The target is endoribonuclease L-PSP from Pseudomonadota.

Target sequence: MRVEFNMVTGAPKRIAPYSHSVLCGDFLMVTGQMPIDPTTNEWVRGSIENQTMVVMENIKNILMYSQMSIRNIVQCRVFLSSMELYDKFNVVYEKIFVDGDLPARTCIAVSGLAGDADVEIDVIACRRTD

Starting nanobody, numbered sequentially rather than by an antibody scheme: QVQLVESGGGLVQAGGSLRLSCAASGYNFSDYSMGWFRQAPGKEREGVAAMNASFGVELYADSVKGRFTISRDKGKNTVYLQMDSLKPEDTATYYCAASLTFSDFGKNWHWGQGTQVTVSS

The two are predicted to dock like this:
């Protein structure tokens, strides 16, 4: 079984002990992404919609490093700073997957996120042979 | 090197409609997020609508939700703002903008020259 620990050019700078992604056979585990602009390494503040878009852009770029796309995502774990953000989050999230299958998902509120962010998302992606 | 040319502004009665167009040229334009901003006399420039390059997700200012629609013709490198149910408060210079980064309407936007929209009561 092939295992690769990746640090991805163009992803946000590492701020803690993790790899950007780990490939294990056909599965790619992507570390929890935060609303950080990878060109400036500054935290993106503001609406949950904007933070979610930044997080998903970071995930997409990490997937592309391993020749995958949003369509390869099979599981998302979503961590919000408050469930008050849930409905607005879902609107943006649904649009991101509009042209594909919806991954399995956990979405919960937590007592705190790195950098006082309002959202963090990790994913598992899977190679497809179709 | 990104160049943006707006058109479609003009004078319209309250309740009317206008469609703004922005023709874009430059390097690999499909990679840019596109947006519309506006500035009324004596006010700060504000974001109106934006479309994310990666996901095609549309964002709108609360003051225009349900009335304005951003759209994009990838084949013609053109972005549109359909403005319906116009109000005198929508009177402003409207600017097309493009950015390689997606964030809060503010960072690293390339701007057009603007087109005037005037809504009479």
């Amino acid at each position: 079984m092939r295992v690769e620990f990746n640090m991805v050019t163009g992803a946000p700078k590492r701020i803690a002990p993790y790899s950007h992604s780990v490939l294990c056979g056909d599965f790619l585990m992507v570390t929890g992404q935060m609303p950080i602009d990878p060109t400036t390494n500054e935290w993106v503040r503001g609406s949950i919609e904007n933070q979610t878009m930044v997080v998903m852009e970071n995930i997409k770029n990490i997937l592309m490093y391993s020749q995958m796309s949003i369509r390869n995502i099979v599981q998302c774990r979503v961590f919000l700073s408050s469930m008050e953000l849930y409905d607005k989050f879902n609107v943006v999230y649904e649009k991101i997957f509009v042209d594909g299958d919806l991954p399995a998902r956990t979405c919960i509120a937590v007592s705190g996120l790195a950098g006082d962010a309002d959202v963090e998302i990790d994913v598992i992606a899977c190679r497809r042979t179709d | 090197q990104v160049q943006l040319v707006e058109s479609g502004g003009g004078l319209v009665q309250a309740g009317g409609s206008l469609r703004l167009s922005c023709a874009a040229s430059g390097y690999n334009f499909s990679d840019y997020s596109m947006g519309w901003f506006r500035q009324a006399p004596g006010k700060e420039r504000e974001g109106v609508a934006a479309m994310n390059a990666s996901f095609g997700v549309e964002l709108y200012a609360d003051s225009v939700k349900g009335r304005f629609t951003i759209s994009r013709d990838k084949g013609k490198n053109t972005v549109y703002l359909q403005m319906d149910s116009l109000k005198p408060e929508d009177t402003a210079t409207y600017y097309c903008a493009a950015s390689l980064t997606f964030s809060d309407f503010g960072k690293n936007w390339h701007w057009g020259q603007g087109t005037q929209v005037t809504v009479s009561s």

All structures and binding outcomes described here are computational predictions, and none comes from an experiment.

## Variant 1: S103L

S103L replaces a serine in the binder's CDR3 that only grazes target Asn50. Carrying S103L, the binder is predicted to bind about as well as the starting design, which remains the lead. Leu103 merely brushes target Val44, so the larger hydrophobic side chain apparently finds little surface to bury.

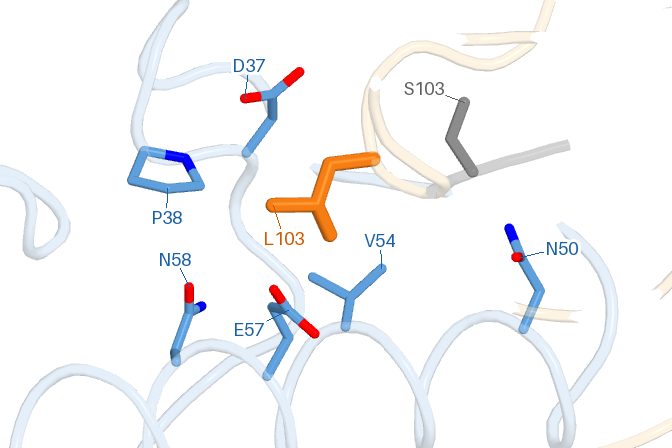
S103L near target Asp37, Asn50 and Val54, with the old side chain in gray, the new one in orange and target residues in blue. Throughout, dashed lines are the polar contacts of just the one model drawn; the description keeps to bonds found in a majority of the models.

## Variant 2: S103G/D104S

S103G/D104S changes adjacent CDR3 residues, both in marginal contact with target Asn50. With this pair, the predicted hold on the target tightens, and the variant becomes the current lead. Both new residues lightly touch target Asp37 and Val44, and Gly103 also reaches Val54. Glycine may let the loop settle closer, and losing Asp104 may ease repulsion from target Asp37, but the two effects are not separated.

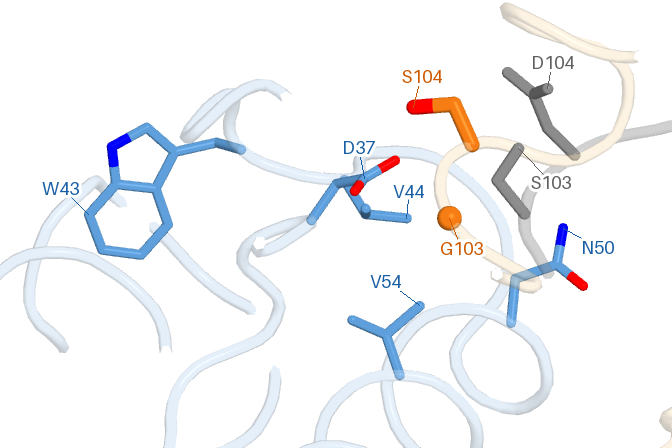
S103G/D104S beside target Asp37, Val44, Asn50 and Val54.

## Variant 3: S30D/S104N

S30D/S104N alters Ser30 in CDR1, which has no persistent target contact, and Ser104, which skims target Asp37 and Val44. With both applied, predicted binding is enhanced, and both are carried forward. Asp30 stays out of contact, Asn104 rests against target Val44, and binder Leu59 now meets target Met53. The closer fit at 104 is a plausible cause, although a contribution from Asp30 cannot be excluded.

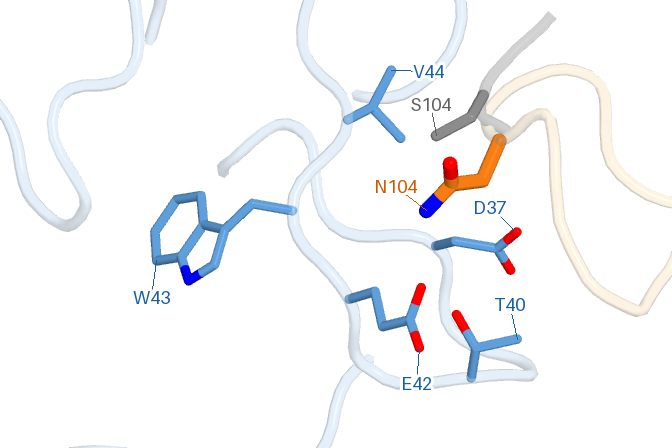
S104N beside target Asp37, Trp43 and Val44.

## Variant 4: S54G/T101D

In CDR2, Ser54 lies against and hydrogen-bonds to target Glu57, while its backbone bonds to Lys60. In CDR3, Thr101 contacts target Thr39. Carrying S54G/T101D, the binder is predicted to bind far worse than the current lead, which is kept. No reliable pose emerges, so new contacts cannot be assigned. Glycine removes the hydroxyl available to Glu57, and aspartate would bring negative charge near target Asp37; either could be responsible.

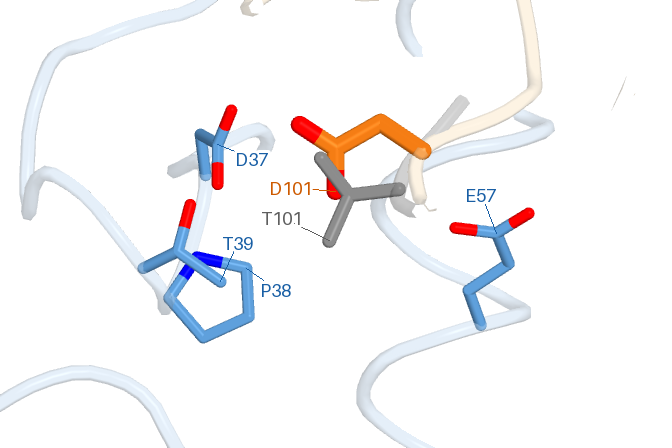
T101D near target Asp37, Thr39 and Glu57, with the variant superimposed on the earlier design's pose.

## Variant 5: S33N

S33N enlarges a CDR1 residue at the edge of contact with target Glu57. With S33N, the modelled hold tightens greatly, and this variant takes over as the current lead. Asn33 still only grazes Glu57, so its own contacts do not explain the gain. Instead CDR3 rearranges: Phe102 gives up its contact with target Met53 and its backbone bond to Glu57, while the backbones of Gly103 and Phe105 form hydrogen bonds to target Asn50. Asn33 may act indirectly by favoring this loop conformation.

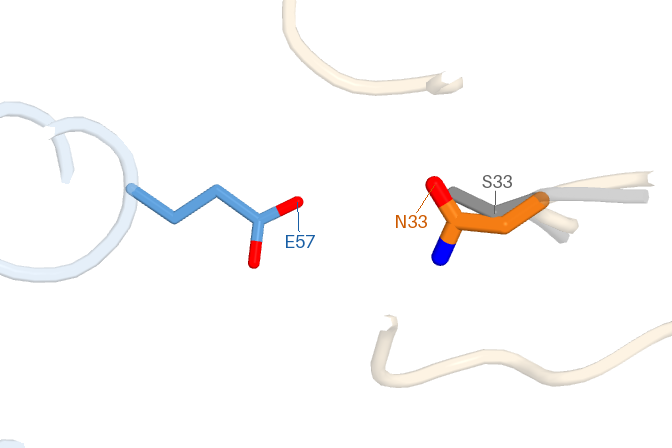
S33N and target Glu57.

## Variant 6: L59I/T101S

L59I/T101S makes conservative changes to CDR2 Leu59, which lies against target Glu49 and Met53, and to Thr101, which contacts target Thr39. With these applied, binding is presumably maintained in the model, and the lead does not change. Ile59 keeps the contacts of leucine, while Ser101 exchanges the Thr39 contact for a hydrogen bond to target Asp37. Both positions appear to accept similar side chains, though offsetting effects are possible.

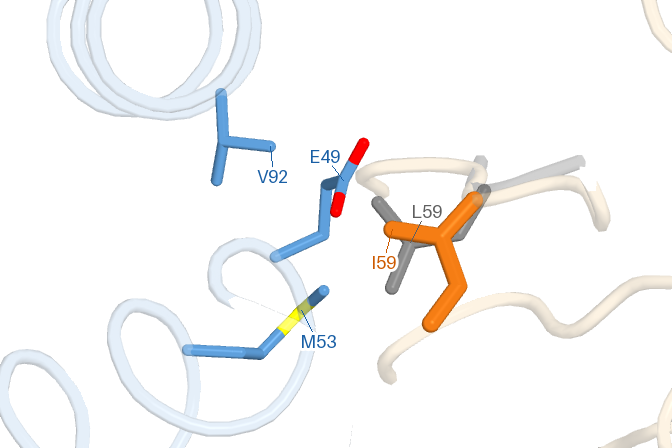
L59I against target Glu49, Met53 and Val92.

## Variant 7: G103S/N104P

In the current lead, the Gly103 backbone bonds to target Asn50, and Asn104 hydrogen-bonds to the backbone of target Trp43 and Arg45 while resting on Val44. Carrying G103S/N104P, the binder is expected to bind much worse than the lead, and the pair is dropped. Ser103 only brushes target Asp37, and Pro104 sits against Val44 and Asn50 without the former hydrogen bonds. Binder Phe102 returns to target Met53, and CDR2 contacts shift. Proline has no hydrogen-bond donor, and either substitution could distort the loop.

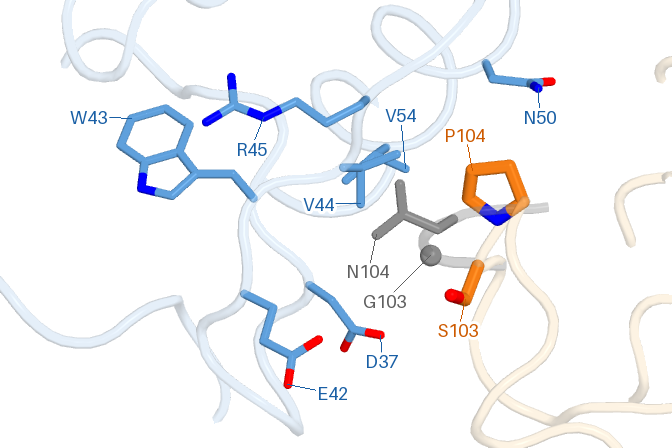
G103S/N104P among target Asp37, Trp43, Val44, Arg45 and Asn50.

## Variant 8: F102E/N104Y

F102E/N104Y replaces Phe102, which lies against target Asn50, and Asn104, the partner of the target's Trp43–Arg45 loop. With this pair, the computed hold loosens sharply, so the lead stands. Glu102 makes only slight contact with target Asp37 and Thr39, Tyr104 finds no lasting partner, and the CDR3 backbone bonds to Asn50 disappear. An acid is probably a poor neighbor for Asp37, and tyrosine may be too large for the site asparagine occupied.

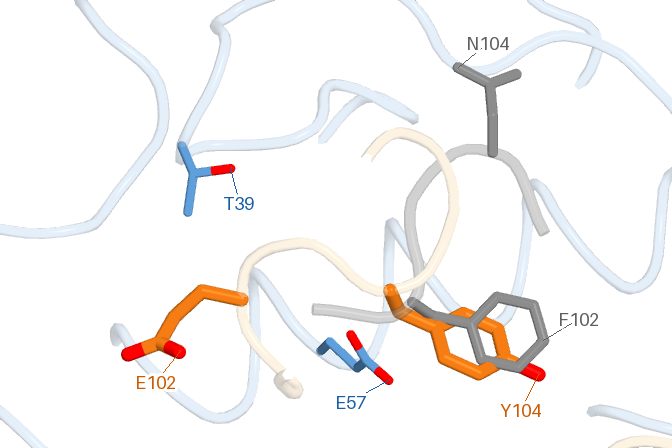
F102E/N104Y with target Thr39 and Glu57, the previous binder superimposed on the new pose.

## Variant 9: N33K/L59F

N33K/L59F changes Asn33, which grazes target Glu57, and Leu59, which covers target Glu49 and Met53. With both applied, predicted binding is greatly reduced, and neither is retained. The complex cannot be modelled with confidence. Lysine might in principle pair with Glu57, but it may disturb the loop arrangement associated with Asn33, or the phenyl ring at 59 may crowd the target helix.

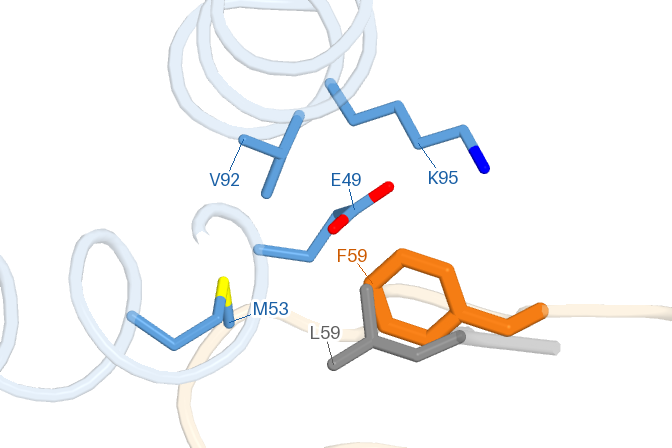
L59F near target Glu49, Met53, Val92 and Lys95.

## Variant 10: F105K

F105K replaces a CDR3 residue that engages target Asn50 through its backbone. Carrying F105K, the binder is predicted to bind far more weakly than the current lead, which stays. Lys105 has no stable target contact, Gly103 loses its bond to Asn50, Asn104 loses its bond to target Arg45, and Phe102 moves back to target Met53. Because this single side-chain change undoes neighboring hydrogen bonds, the phenyl ring probably supports the shape of CDR3.

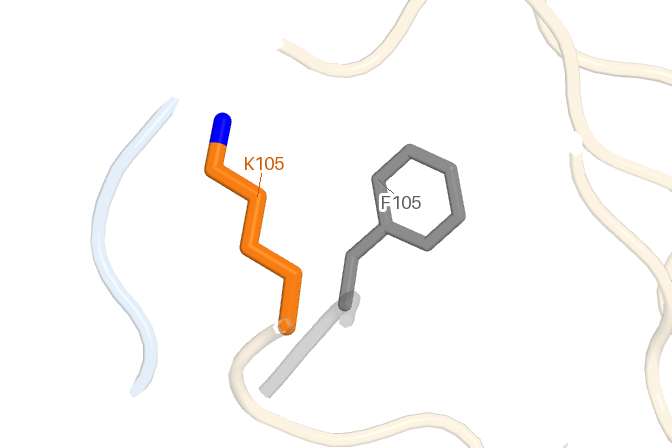
F105K with the previous binder superimposed on the new pose; no target residue is close enough to be drawn.

## Variant 11: T101N/G103N

T101N/G103N places asparagines at Thr101, which contacts target Thr39, and Gly103, which bonds to target Asn50. With them, the modelled hold loosens markedly, and the lead is unchanged. Asn101 only skims target Asp37 and Thr39, and Asn103 lightly touches Asp37, Val44, Asn50 and Val54. The bonds from binder positions 103 and 105 to Asn50 are lost, as is that from Asn104 to target Trp43. A side chain at 103 may push the loop away, although T101N could also contribute.

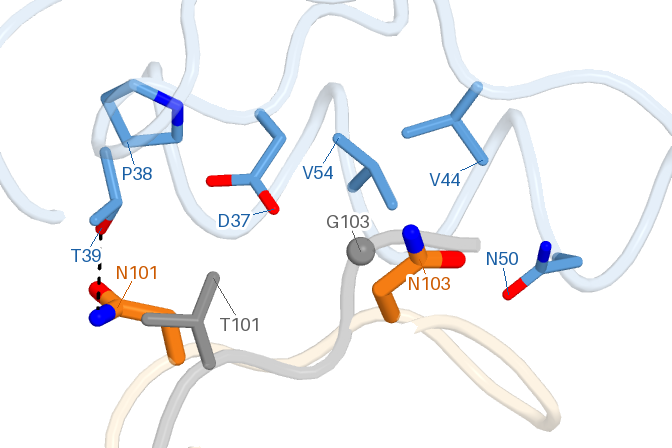
T101N/G103N near target Asp37, Thr39, Val44 and Asn50.

## Variant 12: E58Q/N104M

E58Q/N104M alters CDR2 Glu58, whose backbone bonds to target Lys95, and Asn104, which bonds to the backbone of target Trp43 and Arg45. With the pair applied, binding is expected to fall steeply, and the variant is set aside. Gln58 only grazes Lys95. The Met104 backbone bonds to target Asn50 in place of Gly103 and Phe105, while Phe102 shifts to target Pro38, Val54 and Glu57. Methionine lacks the amide that likely anchors CDR3, but its effect is not isolated from that of E58Q.

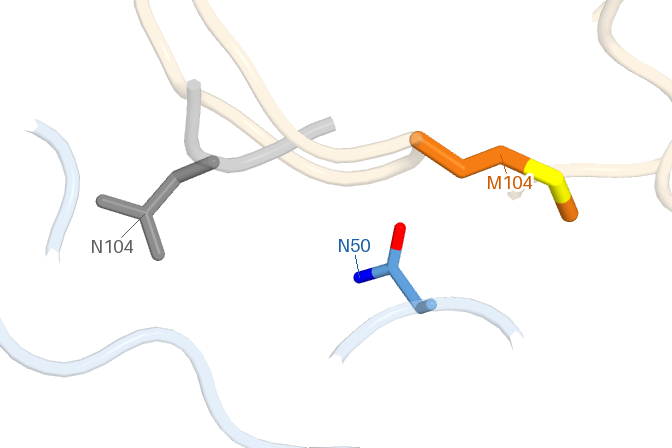
N104M and target Asn50, with the previous binder superimposed on the new pose.

## Variant 13: F55Y/G103S

CDR2 Phe55 nestles among target Met53, Met56, Glu57, Lys60, Ile70 and Ile96, and Gly103 bonds to target Asn50. Carrying F55Y/G103S, the binder is computed to bind much worse than the current lead, so both substitutions are discarded. Tyr55 keeps these contacts except Glu57 and adds a hydrogen bond to the Met56 backbone. Ser103 presses against target Asp37, and positions 103 and 105 lose their bonds to Asn50. The disruption resembles that in variant 7, which casts suspicion on G103S without clearing tyrosine.

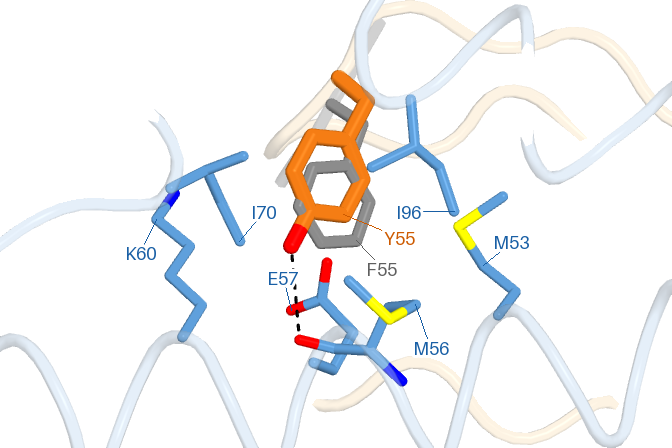
F55Y among target Met53, Met56, Lys60, Ile70 and Ile96.

## Variant 14: G103E

G103E adds an acidic side chain where the binder's backbone bonds to target Asn50. With G103E, the predicted hold loosens severely, and the lead is retained. Glu103 lies close to the like-charged target Asp37. Its bond to Asn50 is gone, along with those from Phe105 to Asn50 and from Asn104 to target Trp43. Here the loss traces to position 103 alone. Repulsion probably contributes, but similar disruption in variants with neutral residues there suggests that bulk or backbone geometry also matters.

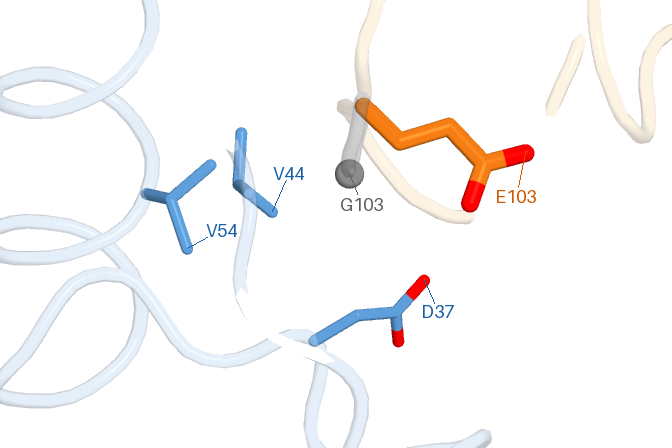
G103E beside target Asp37, Val44 and Val54.

## Variant 15: V57N/L59T

V57N/L59T makes two CDR2 residues more polar: Val57, which lies against target Met53 and Lys95, and Leu59, which contacts Glu49 and Met53. With both applied, modelled binding is strongly reduced, and the lead stays in place. No dependable pose is obtained. The likely cost is the loss of hydrophobic cover over Met53, though it cannot be divided between the substitutions.

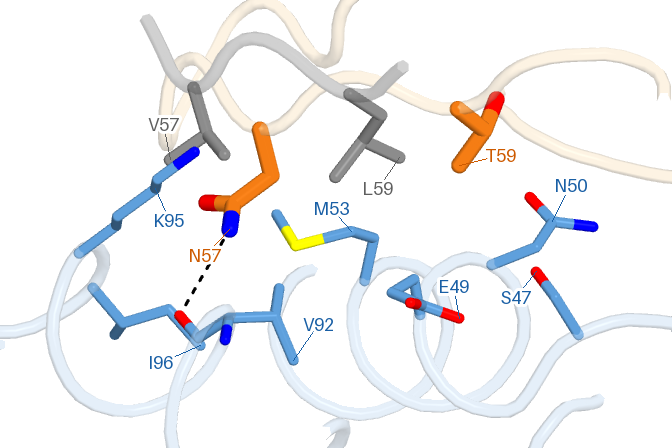
V57N/L59T near target Glu49, Met53, Val92 and Lys95.

## Variant 16: L59T/G103Q

L59T/G103Q shortens Leu59, over target Glu49 and Met53, and adds a side chain at Gly103, the partner of target Asn50. Carrying both, the binder is predicted to bind far worse than the current lead, and neither is adopted. Thr59 keeps Met53 but loses Glu49, and Gln103 leans on target Asp37 instead of bonding to Asn50. Binder Phe55 also loses Met53, and Glu58 its bond to target Lys95. Both loops appear less well seated.

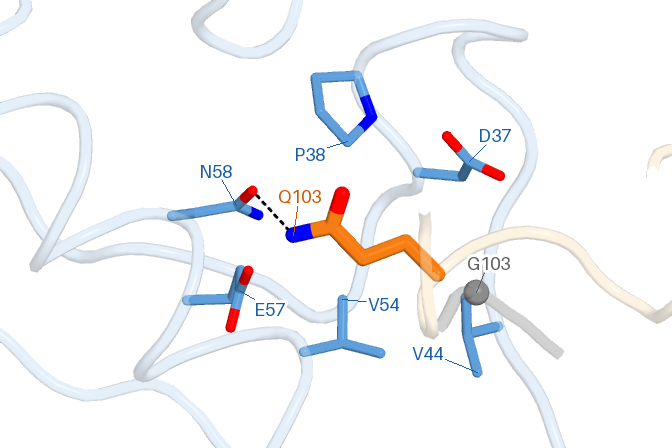
G103Q near target Asp37, Val44 and Val54.

## Variant 17: F55V/N104G

F55V/N104G shrinks Phe55, which fills the largely hydrophobic site around target Met56, Ile70 and Ile96, and Asn104, which bonds to the target's Trp43–Arg45 loop. With this pair, the expected hold loosens drastically, and the lead is kept. The binder has no well-defined pose. Valine is probably too short to fill the site, and glycine has no side chain to hydrogen-bond, so either could account for the loss.

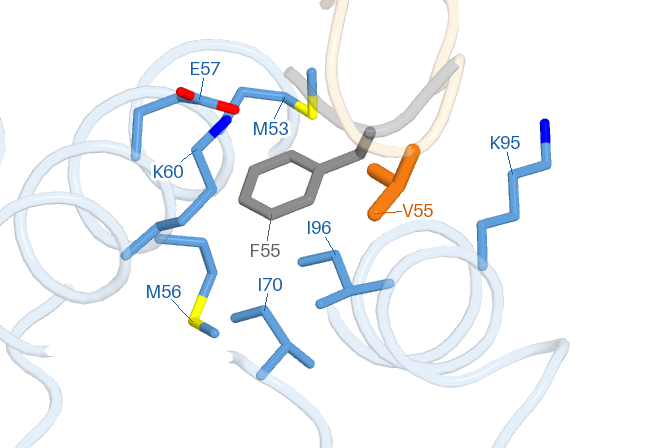
F55V near target Met53, Met56, Ile70 and Ile96.

## Final design and target preferences

The best design is variant 5, which differs from the start by S30D/S33N/S103G/D104N. It is predicted to bind far better than the starting nanobody, with a confidently modelled interface.

Final sequence: QVQLVESGGGLVQAGGSLRLSCAASGYNFDDYNMGWFRQAPGKEREGVAAMNASFGVELYADSVKGRFTISRDKGKNTVYLQMDSLKPEDTATYYCAASLTFGNFGKNWHWGQGTQVTVSS

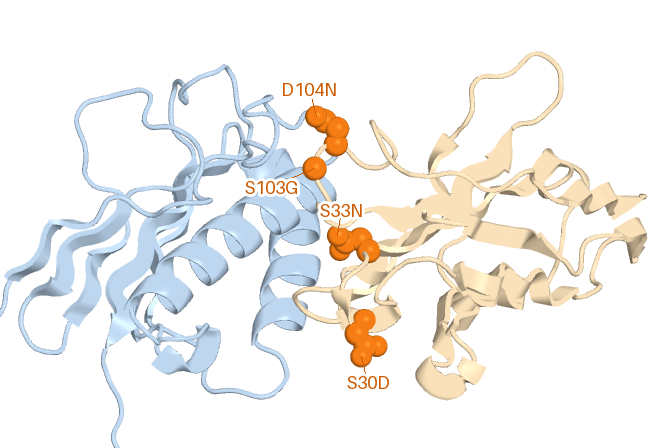
The final complex, with the target in pale blue, the binder in pale orange and side chains that differ from the start as orange spheres.

On the target's helices, the predictions favor hydrophobic CDR2 side chains: an aromatic residue at 55 in the site lined by Met53, Met56, Ile70 and Ile96, and aliphatic residues at 57 and 59 over Met53. Polar contacts surround this core. Binder Asn52 bonds to target Glu57, and the backbones of Ser54 and Glu58 bond to target Lys60 and Lys95. Binder Asp62 and Lys107 form salt bridges with target Lys88 and Glu42, respectively, although neither was varied.

Near target Asn50 and the Trp43–Arg45 loop, the predictions favor a CDR3 shaped for hydrogen bonding. This means glycine at 103, asparagine at 104 and phenylalanine at 105, with Phe102 against Asn50 and a small hydroxyl side chain at 101. Asn33 appears to support this arrangement indirectly.

The predictions disfavor acidic residues near target Asp37, side chains at 103, lysine at 105, and smaller or more polar replacements in the CDR2 core. Only S33N, G103E and F105K isolate a large effect, so the other preferences are inferred from combined substitutions and modelled contacts.